# Redesigning a minibinder against a DUF4372 domain-containing protein

The target is a DUF4372 domain-containing protein, or possibly a single domain of one. Its binding site is largely helical, with nonpolar and aromatic side chains lying among charged ones.

Target sequence: MRDLPYNYDDIEKIINFSSWSDREKIDEMLRIDCNLYAHLGKDSTKTDKENVKKKSRNIYKSIKSIDYSMGESFLQAMDK

Starting binder, 74 residues: SILPPIRRLLEIVDSKGVEKLEGHPEGEEAYSVLTEAVEHPERAPSDEELAEYYAELEPAMIDALDEIEEEENN

Predicted starting complex, target first:
């Protein structure tokens, strides 16, 4: 595990890492997505849950910028 | 492949309670498909198909967290 985990605010930096493969970028973006979801519980507000969905959509758009067909698959499923 | 991130999502769903997907048929199907894919990678569908199920399961589970359950120890 890295000394400091990446979080949602780091997505643009991750996209631009020249030393990472597309797979490594996508894996980290999905790890960030999973972490957002993991923090939700029964005591989360409706706003908290909607914010996580919004952030997930933005992560999917970021994946699309790296791998169009995969990112588009995430977005189509989420937006139907 | 995106199976490692999918395994991670399934672990989180398991920890929150798979039973919460009751009444969410798209989520139930997605959970089943993704579980099969992780257990049998040689039969797994394409990454694009896996992404579709990922994007169905996560929001279905988030919606399931909104449901009010009756107390079982009443």

The binder's first and third helices face a surface that includes target L30, C34, Y37, Y60, M70 and F74. All structures and binding effects here are computed, and none of these binders has been made or assayed. Each mutant is built from the running best and compared with it. Because replacements come in groups, their individual roles can only be inferred.

## I2V, K20H and E52V

Binder loop residue I2 touches target M70, K20 lies near the like-charged target K42, and E52 in helix 3 meets target S73 and A77. The mutant is a poorer predicted binder and is discarded. V2 adds target L30, V52 keeps its neighbours and H20 leaves the interface. Indirect losses may matter, including binder A55's contact with target M78.

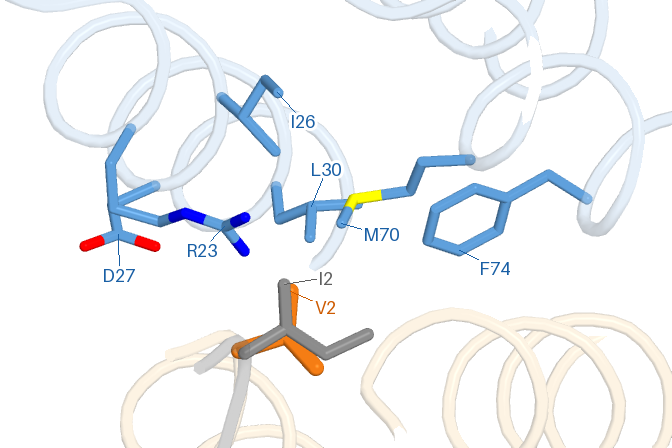
I2V near target L30 and M70, with the old side chain gray, the new one orange and target residues blue. Dashes in these pictures mark polar contacts in a single prediction; the text counts only contacts that most of the models share.

## Y54F, E58G and E69Q

In helix 3, Y54 sits among target L30, C34, Y60 and F74 and hydrogen-bonds to D33. E58 hydrogen-bonds to target S56 and Y60 but lies near acidic D33, while E69 grazes target K42. The combination is predicted to be advantageous and becomes the running best.

F54 loses target D33 but keeps its other neighbours. G58 gives up the glutamate's hydrogen bonds, and Q69 forms one with target K49. Relief of charge repulsion may outweigh the lost bonds.

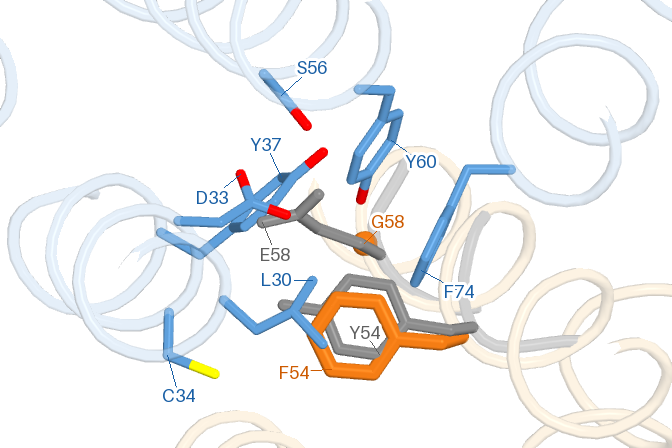
Y54F and E58G beside target D33, Y37, Y60 and F74.

## I2W, E52Y and I62Q

I2 now touches target L30 and M70, E52 meets target S73 and A77, and I62 in helix 3 nestles among target Y37, L40, K49 and K53. This mutant underperforms badly in silico, yielding no reliable bound structure. Tryptophan may be too bulky, or glutamine too polar for the isoleucine's niche.

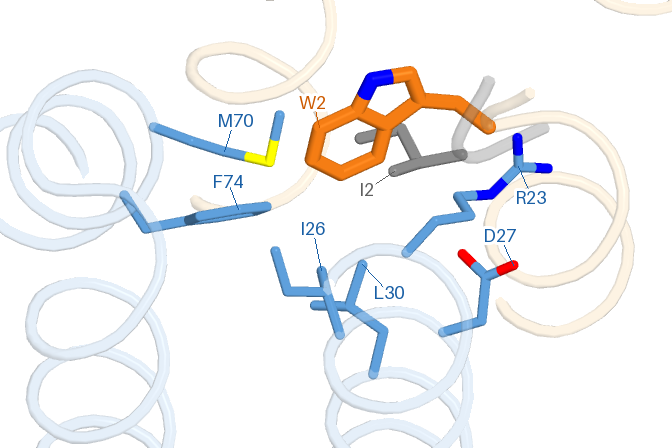
I2W with target I26, L30, M70 and F74.

## P5Q, R8M and F54Q

In helix 1, P5 touches target L30 and R8 touches target C34, while F54 fills its hydrophobic patch. The mutant is expected to be a weaker binder. Q5 hydrogen-bonds to the backbone of target D27 and M8 adds target R31 and N35, but Q54 retains only target F74. Losing the ring probably costs more than helix 1 gains.

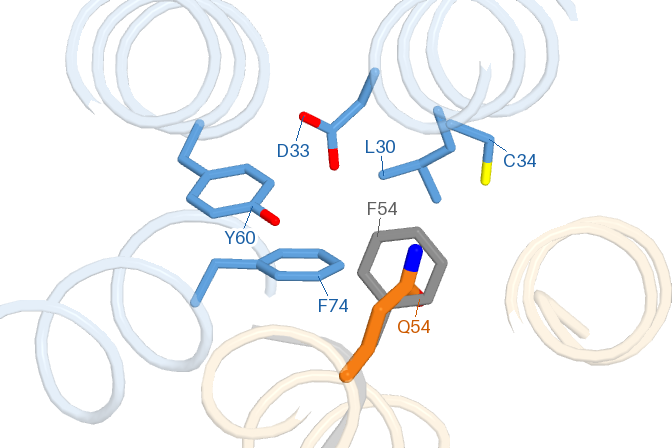
F54Q among target L30, C34, Y60 and F74.

## E48K, E52I and D66E

Along helix 3, E48 hydrogen-bonds to target S69 and touches M70, E52 meets target S73 and A77, and D66 pairs with target K49. The replacements are predicted to be tolerated, without a gain, so the running best stands. K48 keeps the hydrogen bond, I52 stays against target S73 and E66 preserves the salt bridge, which may explain the similar result.

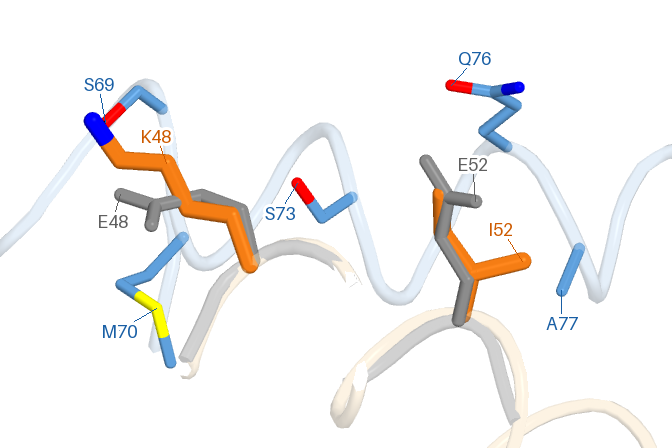
E48K and E52I facing target S69, M70, S73 and A77.

## E48L, P59F and I62R

E48 bonds to target S69, P59 in helix 3 skims target Y37, K53 and M78, and I62 occupies its niche. The set is predicted to be severely damaging, and the binder cannot be placed with confidence. Arginine would bring positive charge close to target K49 and K53, one plausible cause.

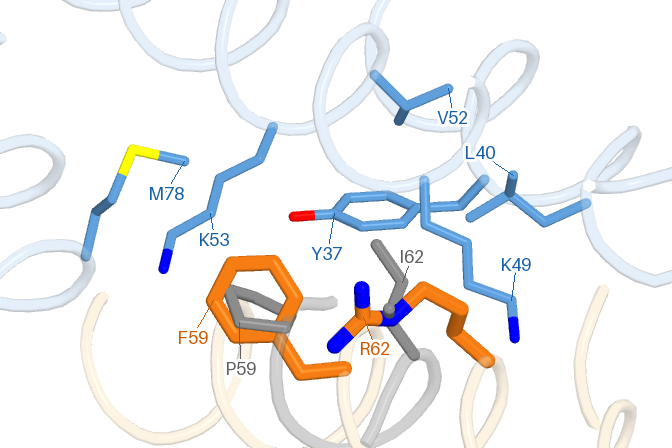
I62R and P59F with target Y37, K49, K53 and M78.

## I12V, E52Q and G58F

I12 in helix 1 contacts target C34 and A38, E52 meets target S73 and A77, and G58 just reaches target Y37. The result is a much poorer predicted binder. V12 loses target C34, Q52 keeps its neighbours, and F58 lies against target C34 and Y37. The added ring may displace helix 3, since binder L65 and I68 lose target L40 and K42, respectively.

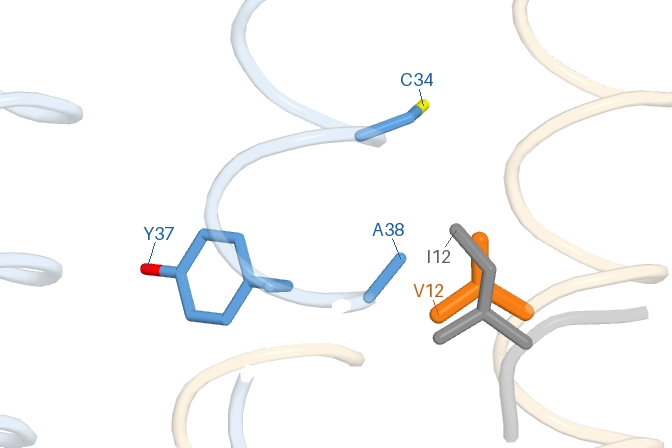
I12V beside target C34, Y37 and A38.

## E48S, G58M and M61W

E48 contacts target S69 and M70, while G58 brushes target Y37 and M61, a helical turn away, rests against it. Predicted binding is far weaker, with no dependable model of the complex. Enlarging both neighbours of that tyrosine may overcrowd it.

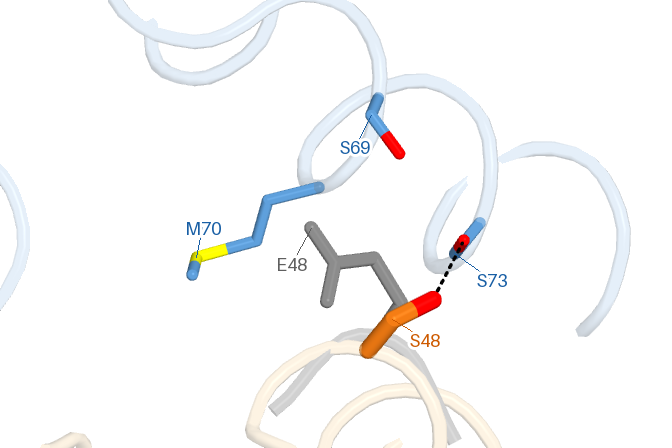
E48S with target S69, M70 and S73.

## E52Q, F54R and I68L

E52 meets target S73 and A77, F54 fills the hydrophobic patch, and I68, late in helix 3, touches target K42. In silico, the mutant underperforms by a wide margin. Q52 keeps its contacts and L68 hardly reaches the lysine. R54 forms a salt bridge with target D33 and hydrogen bonds to Y60 and the L30 backbone. These polar bonds apparently cannot repay the cost of burying a charge and losing the ring.

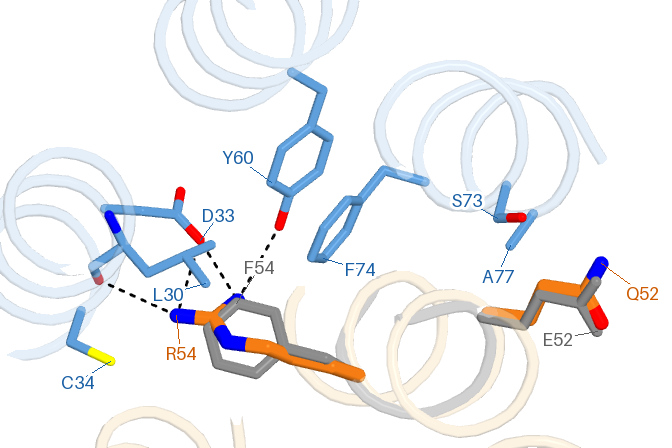
F54R and E52Q near target D33, Y60, S73 and F74.

## P4R, P59V and M61F

P4 in helix 1 has no lasting target contact, P59 only skims the surface, and M61 rests on target Y37. This mutant outperforms the running best in silico and takes its place. R4 grazes target D27, V59 settles against target M78, and F61 keeps target Y37. Firmer nonpolar contact may help, as may removing prolines, which interrupt helical hydrogen bonding.

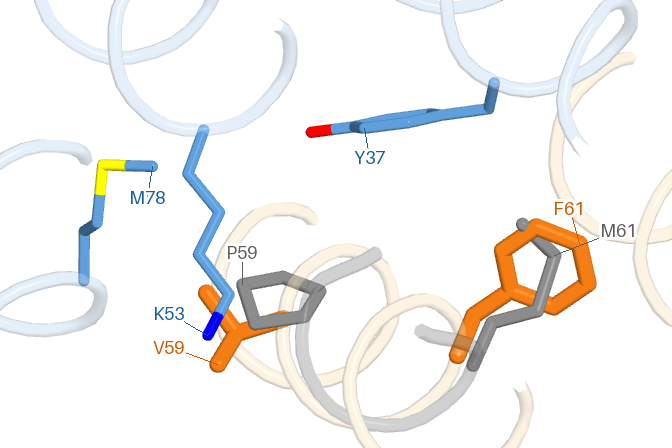
P59V and M61F beside target Y37, K53 and M78.

## P5F, K20Y and A51L

P5 touches target D27 and L30, K20 has no stable partner, and A51 in helix 3 faces target F74. The mutant is expected to be a far weaker binder. F5 adds target R31, L51 adds target M70 and Y20 brushes target K42. However, binder I2 and D47 lose their contacts, suggesting that the larger side chains push their neighbours away.

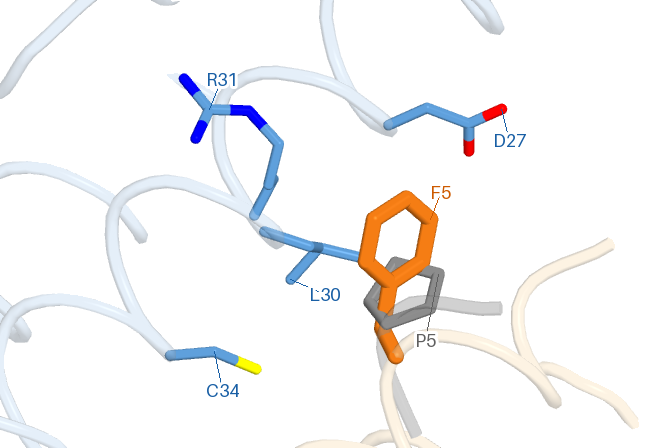
P5F near target D27, L30 and R31.

## F54L, G58I and L65S

F54 contacts target L30, C34 and F74, and G58 grazes target Y37. Further along helix 3, L65 lies against target L40 and G41. These replacements are predicted to be highly damaging, and no trustworthy binding arrangement emerges. Trimming hydrophobic side chains while adding bulk at 58 plausibly spoils the fit.

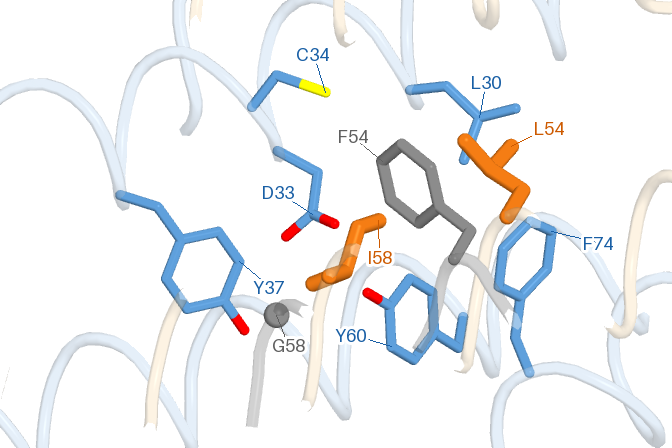
F54L and G58I with target L30, C34, Y37 and F74.

## R4Q, R8Y and I62L

R4 brushes target D27, R8 touches target C34 and hydrogen-bonds to N35, and I62 fills its niche. Predicted binding is about unchanged, and the mutant is not kept. Q4 makes no lasting contact, while Y8 retains the hydrogen bond and adds target R31. L62 keeps only target Y37 and K53, so either a similar aliphatic group suffices or gains elsewhere compensate.

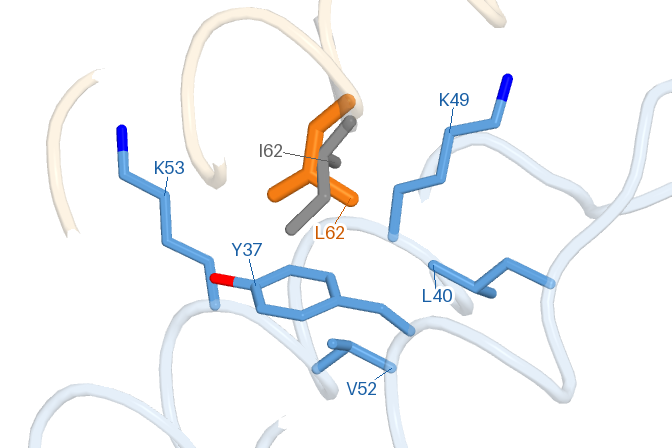
I62L among target Y37, L40, K49 and K53.

## E48H, A51E and G58I

E48 bonds to target S69, A51 faces target F74, and G58 skims target Y37. A much poorer predicted binder results. H48 loses the hydrogen bond, and E51 puts a carboxylate against nonpolar target M70 and F74. I58 meets target Y37 as binder L9 and I12 lose it. Both charge burial and crowding are reasonable explanations.

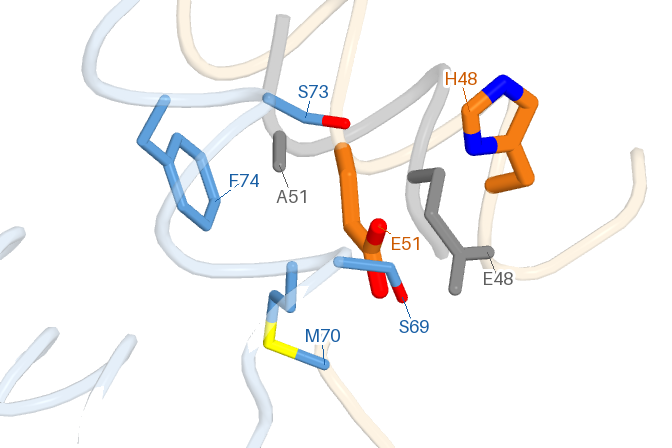
A51E and E48H near target S69, M70 and F74.

## I12V, K16L and F61I

I12 contacts target C34, Y37 and A38. K16, also in helix 1, hydrogen-bonds to the target backbone at A38 and L40, and F61 rests on target Y37. The mutant is a better predicted binder and becomes the running best.

V12 and I61 both keep target Y37, while L16 leaves the interface. Binder L9 shifts to target C34, which V12 vacates. The contacts do not clearly explain the gain, but they suggest that the lysine's hydrogen bonds are dispensable.

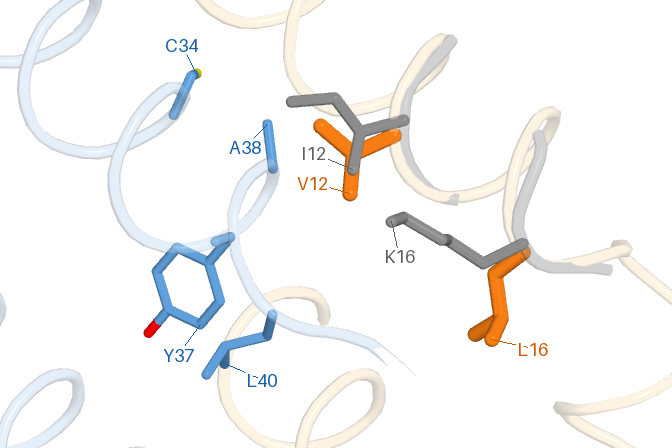
I12V and K16L beside target C34, Y37, A38 and L40.

## I2M, E26D and I61P

I2 touches target L30 and M70, E26 in helix 2 has no regular partner, and I61 meets target Y37. The mutant underperforms severely in silico. M2 trades target L30 for F74 and D26 gains a salt bridge with target K80, but P61 loses the tyrosine. Proline may also distort helix 3.

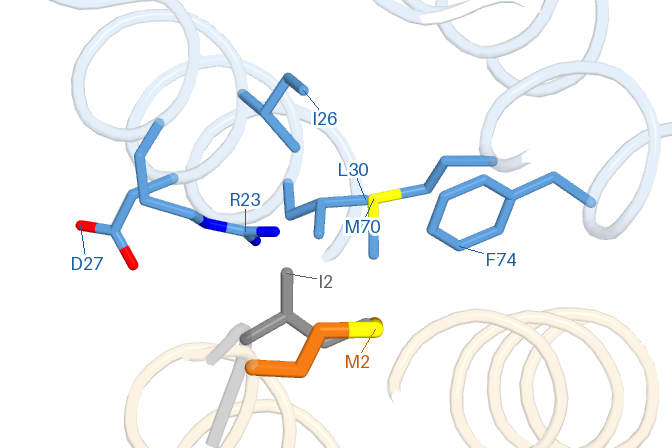
I2M near target L30, M70 and F74.

## The overall best design

The best design carries Y54F, E58G and E69Q, then P4R, P59V and M61F, then I12V, K16L and F61I. It is a far better predicted binder than the start, with a confidently modelled interface.

Final sequence: SILRPIRRLLEVVDSLGVEKLEGHPEGEEAYSVLTEAVEHPERAPSDEELAEYFAELGVAIIDALDEIQEEENN

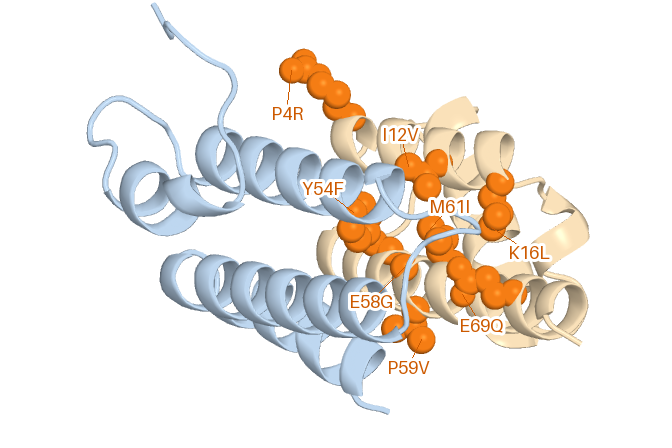
The final complex, with the target pale blue, the binder pale orange and side chains that differ from the start as orange spheres.

## What this target wants from a binder

The predictions favor a closely fitted hydrophobic face on binder helix 3. Phenylalanine suits position 54, against target L30, C34, Y60 and F74. Valine at 59 meets target M78, isoleucine or phenylalanine at 61 and isoleucine or leucine at 62 cover target Y37, and leucine at 65 meets target L40. Positions 51 and 58 fare best as alanine and glycine. Binder I2, P5, L9 and V12 extend the nonpolar face.

Around it, the favored design pairs binder E56, D66 and E72 with target K80, K49 and K42, respectively, and Q69 adds hydrogen bonds. Binder positions 8, 48 and 52 accept some variety.

Although no replacement is tested alone, the predictions disfavor bulk at binder positions 5, 51 and 58, strongly polar or charged side chains at 54 and 62, proline at 61, and replacing I2. In these models, an extra salt bridge does not make up for a disrupted hydrophobic fit.